One aspartate on the helical surface of the COX assembly mitochondrial protein from Agaricomycetes has a nanobody loop cupped around it, offering hydrogen bonds from both backbone and side chain. That protein is our target, and the nanobody is our binder. Every structure and binding effect here is computed, and none is measured.

Target sequence: MEDADLAQITAQPHMDTLSRREEDTLLKTTKAQALKDCDDLVKLFAECATGRTMSVAWACRKQHKDLQTCMYQYTSPENMEKVRAEYVRLRRQPIEP

Starting binder sequence: QVQLVETGGGLVQPGGSLRLSCTASGFTFYVSRMHWVRQAPGKGLEWLSSISSLGGTTSYADSVKGRFTISRDNAKNTLYLQMNSLQPDDTAVYFCARTFYLTPDIGFYYWGQGTQVTVSS

Numbering runs sequentially along each chain, without an antibody scheme. The aspartate is target Asp40, and the loop is the binder's CDR2. CDR1 lies against target Asp37, Asp39, Leu41 and the stretch from Asp66 to Gln73, while CDR3 reaches from Gln33 across to Lys82, Val83 and Glu86. Each trial makes substitutions in the working design, the best binder so far.

Problem: Binder Ser53, in CDR2, just brushes target Asp40 and Leu41. Does Ser53His impair predicted binding?

Solution: Yes, predicted binding is impaired, so serine stays. The variant has no reliable pose, but a ring may be too bulky where the loop wraps around Asp40.

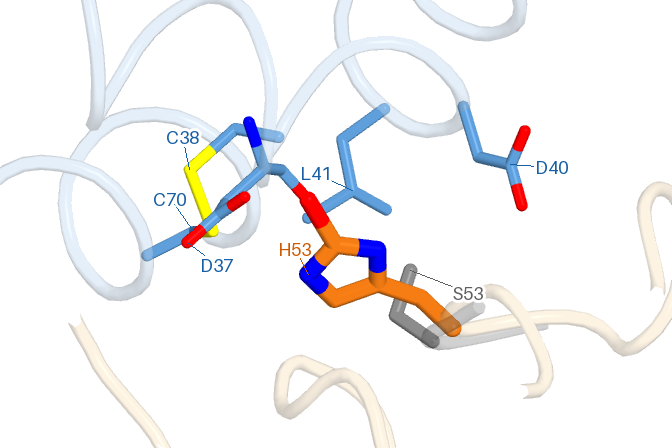
Ser53His near target Asp40 and Leu41, with the old side chain gray, the new one orange and target residues blue. Dashes in these pictures mark polar contacts in a single prediction; the discussion ignores those that don't recur across predictions.

Problem: Binder Tyr101, in CDR3, rests against target Gln33 and Asp37. How does Tyr101Trp look for binding?

Solution: Unremarkable, with predicted binding about the same, and tyrosine is kept. Tryptophan still meets Gln33 and hydrogen-bonds to Asp37, while binder Phe100 leaves target Lys82. The gain and loss may cancel.

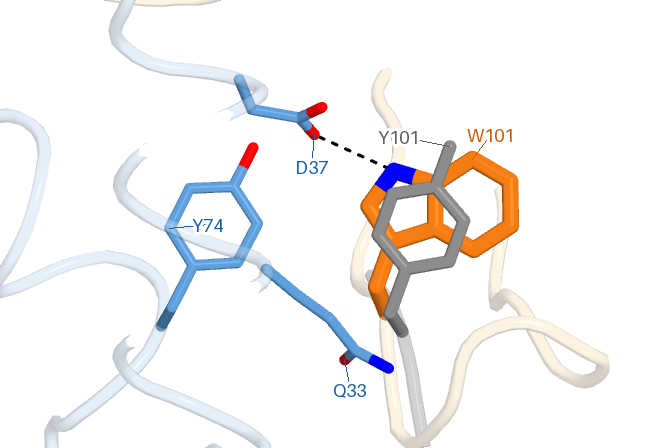
Tyr101Trp beside target Gln33, Asp37 and Tyr74.

Problem: In CDR3, binder Arg98 lies against target Gln73 and hydrogen-bonds to it, while binder Leu102 contacts target Val83 and Glu86. Would you expect Arg98His with Leu102Tyr to loosen the binder's hold?

Solution: Yes, the modelled hold loosens, and neither is kept. No trustworthy pose emerges. Histidine may fall short of Gln73, or tyrosine may crowd its site, but this trial cannot separate the two.

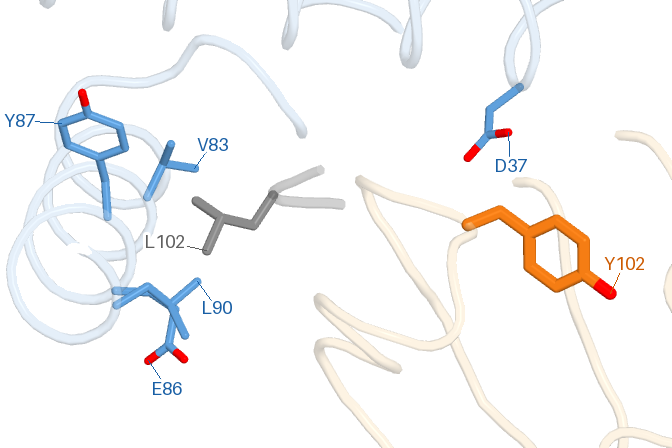
Leu102Tyr, laid onto the earlier design's pose, near target Val83, Glu86 and Tyr87.

Problem: Binder Leu54, in CDR2, hydrogen-bonds through its backbone to target Asp40 and nestles against Asp40, Leu41 and Leu44. Does Leu54Pro make a better or a worse binder?

Solution: A worse binder, by prediction, so leucine stays. The pose is uncertain, but proline lacks a backbone NH and restricts the chain's shape, which could spoil the grip on Asp40.

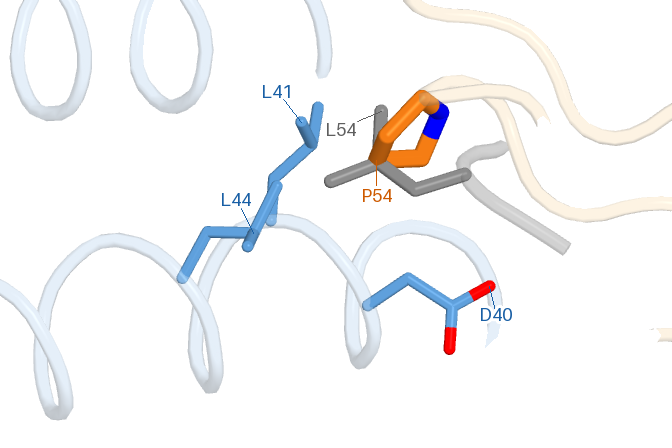
Leu54Pro beside target Asp40, Leu41 and Leu44.

Problem: Return to binder Arg98 and its hydrogen bond to target Gln73. Weaker or stronger: the binder with Arg98Ala alone?

Solution: Weaker, in the prediction, and arginine remains. There is no dependable pose to inspect, although a methyl group cannot replace that bond. Arginine's reach and polar tip probably matter here.

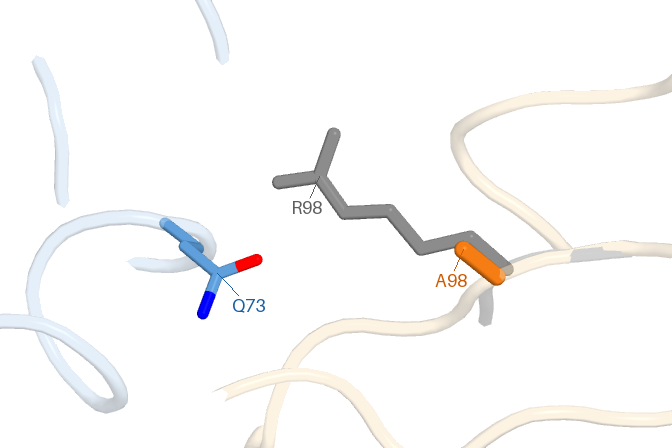
Arg98Ala, laid onto the earlier design's pose, with target Gln73.

Problem: Binder Tyr101 still leans on target Gln33 and Asp37. Does Tyr101Phe, which removes its hydroxyl, impair predicted binding?

Solution: No, predicted binding is left essentially intact, and the working design is unchanged. Phenylalanine only grazes target Gln33 and Tyr74, while binder Arg33 gains a hydrogen bond to the backbone of target Lys36. The hydroxyl seems dispensable.

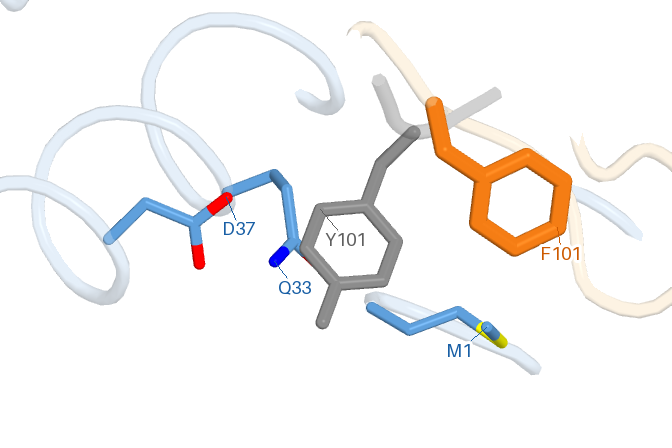
Tyr101Phe near target Gln33 and Asp37.

Problem: Binder Val31, in CDR1, sits among target Leu41, Asp66, Thr69 and Cys70. Binder Ile106, in CDR3, skims target Glu86 and Leu90. How does Val31Leu with Ile106Phe look for binding?

Solution: Poor; predicted binding deteriorates, and both are dropped. The variant cannot be placed with confidence. Valine's niche may be too snug for leucine, though the phenylalanine could equally be responsible.

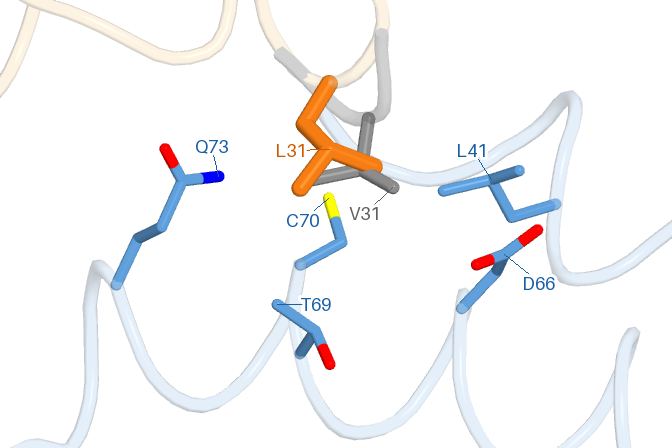
Val31Leu among target Leu41, Asp66, Thr69 and Cys70.

Problem: Binder Thr99, in CDR3, makes a backbone hydrogen bond to target Tyr74. Would you expect Thr99Ile to loosen the hold?

Solution: No, it greatly tightens the predicted hold, and Ile99 enters the working design. Isoleucine itself only brushes target Asp37 and Tyr74, but other contacts shift. Binder Phe100 moves from target Asn79 and Lys82 onto Gln73, binder Phe108 picks up Lys82, and binder Thr57 gains a hydrogen bond to target Asp39. Isoleucine keeps threonine's branched shape while replacing the hydroxyl with hydrocarbon, so it may seat CDR3 more favorably and act mainly through its neighbors.

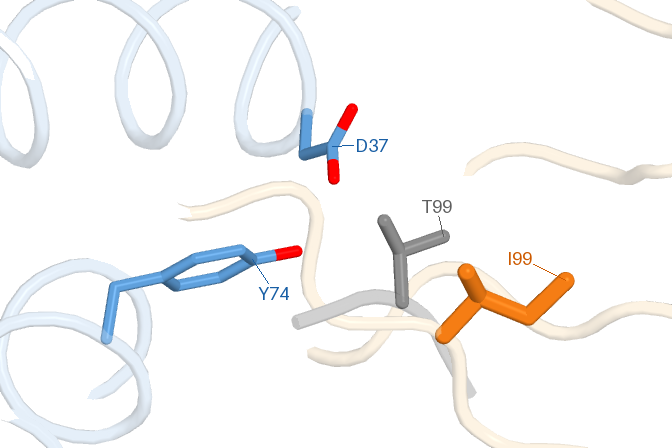
Thr99Ile beside target Asp37 and Tyr74.

Problem: Binder Arg33, in CDR1, forms salt bridges with target Asp37 and Asp39. Can you judge whether Arg33Phe makes a better or a worse binder?

Solution: A worse binder is predicted, so arginine stays. The ring rests on Asp37 without either salt bridge. Binder Thr57 also loses target Asp39, and binder Leu102 loses target Tyr74. This acidic patch appears to want a positive charge.

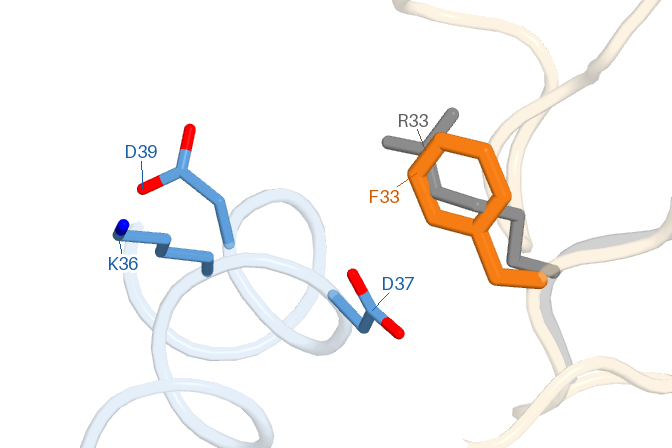
Arg33Phe near target Lys36, Asp37 and Asp39.

Problem: Binder Pro104, in CDR3, scarcely reaches target Thr29. Weaker or stronger: the binder with Pro104Ser?

Solution: Neither, as computed, and proline is retained. Serine finds no lasting contact. Binder Phe108 gains target Glu86 as binder Leu102 loses target Tyr74. Position 104 seems peripheral enough to tolerate the change.

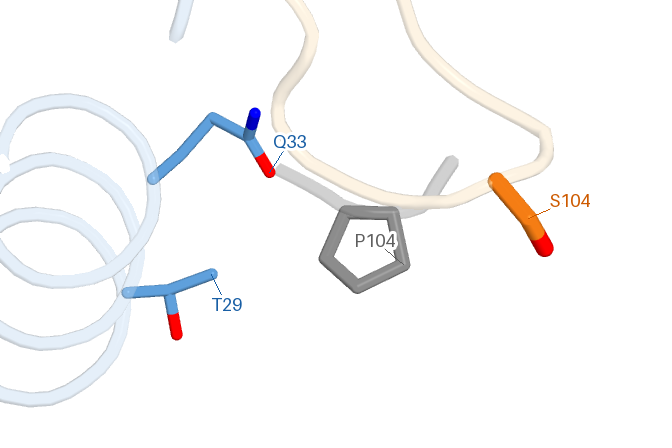
Pro104Ser near target Thr29 and Gln33.

Problem: Binder Leu54 contacts target Asp40, Leu41 and Leu44, and binder Thr103, in CDR3, lies against target Thr29. Does Leu54Gly with Thr103Asn impair predicted binding?

Solution: Yes, predicted binding is impaired, and neither goes forward. Glycine keeps the backbone bond to Asp40 but loses leucine's packing, and asparagine has no steady partner. Binder Gly55 and Gly56 lose their bonds to Asp40, and binder Arg33 loses its bridge to target Asp37, although binder Phe108 gains target Asn79. Leucine may brace CDR2, but the paired substitutions leave the cause open.

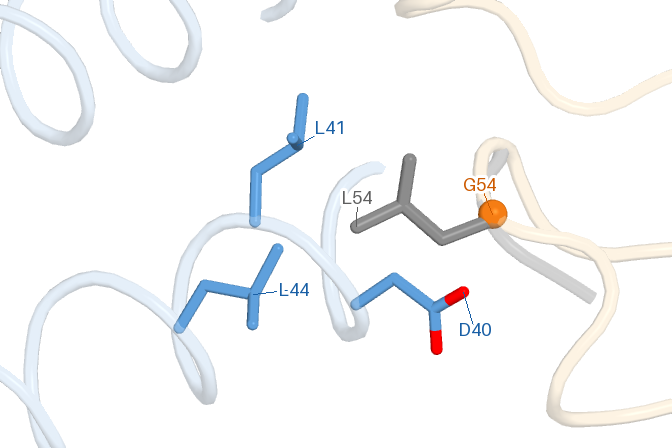
Leu54Gly beside target Asp40, Leu41 and Leu44.

Problem: Binder Arg33 pairs with target Asp37 and Asp39, while binder Asp105, in CDR3, grazes target Leu90. How does Arg33Tyr with Asp105Gln look for binding?

Solution: Poor; computed binding deteriorates, and the working design stands. Tyrosine lies on Asp37 with no salt bridges, and glutamine still grazes Leu90. Binder Thr57 loses Asp39, and binder Leu102 trades target Tyr74 for Thr29. The resemblance to Arg33Phe suggests that the lost positive charge is at fault, though glutamine may contribute.

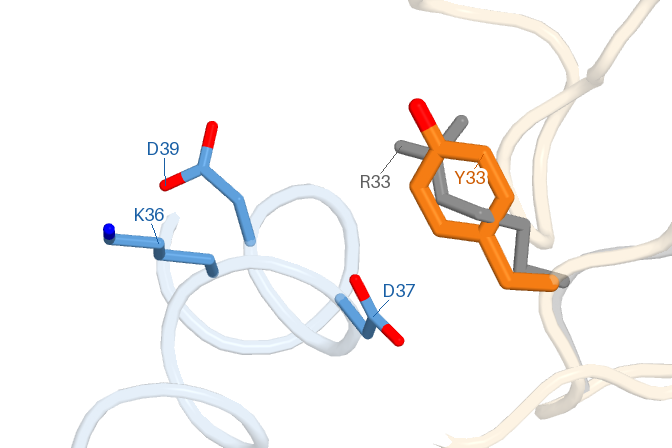
Arg33Tyr near target Lys36, Asp37 and Asp39.

Problem: Binder Ser32, in CDR1, hydrogen-bonds to target Gln73. Would you expect Ser32Tyr to loosen the hold?

Solution: Yes, the predicted hold loosens greatly, so serine stays. No reliable pose shows why. Both residues carry a hydroxyl, but tyrosine's sits beyond a large ring that probably does not fit here.

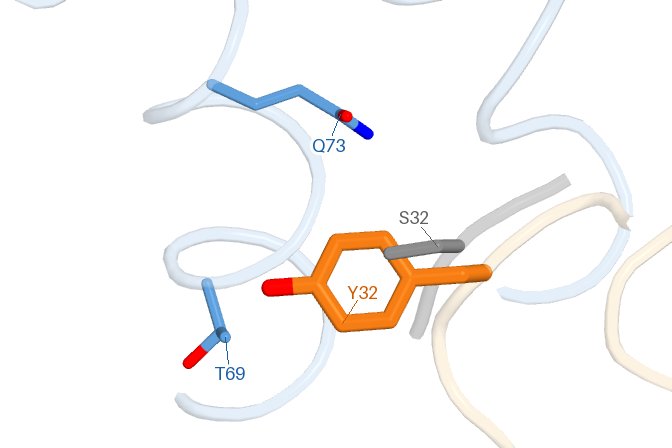
Ser32Tyr beside target Thr69 and Gln73.

Problem: Binder Phe27, in CDR1, makes only glancing contact with target Gln73. Does Phe27Arg give a better or a worse binder?

Solution: A far worse binder, by prediction, and phenylalanine remains. Arginine makes no steady contact. Binder Thr28, Thr57 and Leu102 lose target Thr69, Asp39 and Tyr74, respectively, while binder Phe108 and Tyr110 gain packing against target Glu86 and Lys82. Phenylalanine's own contact hardly explains so large an effect, so it may support CDR1 from within.

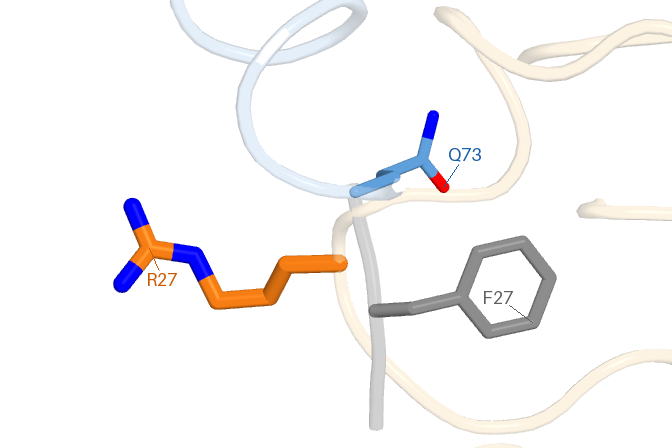
Phe27Arg with target Gln73.

Problem: Binder Tyr101 now only brushes target Gln33. Binder Leu102 makes a backbone hydrogen bond to target Thr30 and lies against Tyr74 and Val83. Weaker or stronger: the binder with Tyr101Arg and Leu102Ile?

Solution: Stronger, in the prediction, and both join the working design. Arginine likewise only brushes Gln33, while isoleucine fits against Thr30 and Val83. Its branched shape may suit that space, or arginine's charge may suit the acidic surroundings. Neither is tested alone, so the credit belongs to the pair.

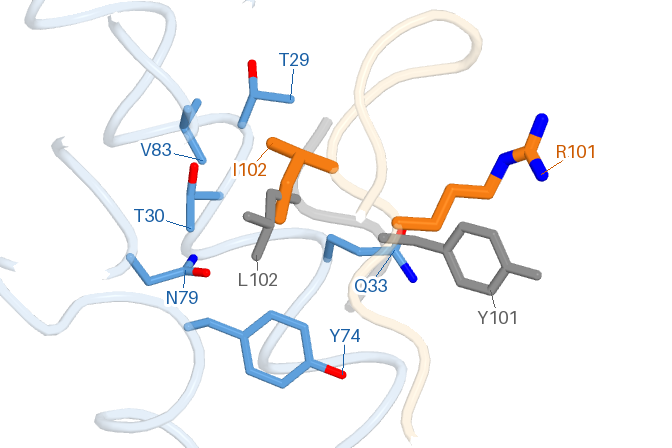
Tyr101Arg and Leu102Ile near target Thr30, Gln33, Tyr74 and Val83.

Problem: Binder Ile106 is now tucked among target Val83, Glu86, Tyr87 and Leu90. Does Ile106Tyr impair predicted binding?

Solution: Yes, predicted binding suffers, so isoleucine stays. Tyrosine keeps Glu86 and Leu90 but loses Val83 and Tyr87, and binder Ile102 comes off target Thr30. A compact aliphatic side chain seems to fit this largely nonpolar patch better than a long ring.

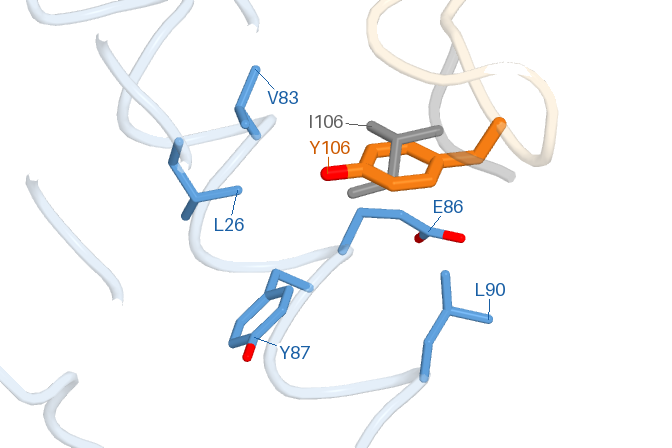
Ile106Tyr among target Val83, Glu86, Tyr87 and Leu90.

Problem: Binder Asp105 lightly touches target Leu90. How does Asp105Asn look for binding?

Solution: Unremarkable, with modelled binding about unchanged, and aspartate is kept. Asparagine makes the same faint contact, suggesting that the charge matters little here.

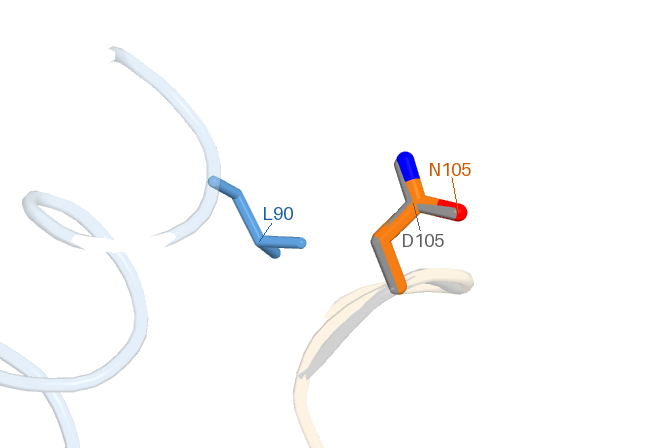
Asp105Asn beside target Leu90.

The best design overall carries Thr99Ile, Tyr101Arg and Leu102Ile. It is predicted to bind far better than the start, and its interface is modelled with confidence.

Final binder sequence: QVQLVETGGGLVQPGGSLRLSCTASGFTFYVSRMHWVRQAPGKGLEWLSSISSLGGTTSYADSVKGRFTISRDNAKNTLYLQMNSLQPDDTAVYFCARIFRITPDIGFYYWGQGTQVTVSS

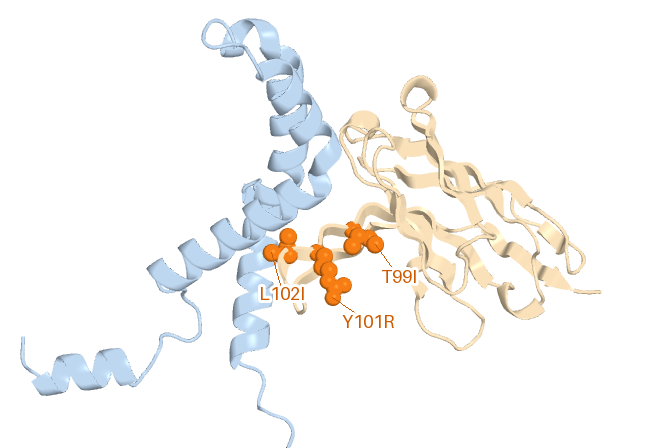
The whole final complex, with the target pale blue, the binder pale orange and the side chains that differ from the start as orange spheres.

What, then, does this target want? In the binder's CDR1, the predictions favor an aromatic Phe27, a small polar Ser32 for target Gln73, and a positive Arg33 for target Asp37 and Asp39, with compact Val31 set between target Leu41 and Cys70. In CDR2, they favor a small residue at 53 and leucine at 54, in a loop whose backbone holds target Asp40.

In CDR3, they favor Arg98 reaching target Gln73, a branched hydrophobic residue at 99, Arg101 together with Ile102, and aliphatic Ile106 against target Val83, Tyr87 and Leu90. The binder's Phe100 and Phe108 add aromatic packing, while positions 101, 104 and 105 tolerate some variety. The predictions argue against rings at binder positions 32 and 53, tyrosine at 106, proline at 54, arginine at 27, and giving up the arginine at either 33 or 98.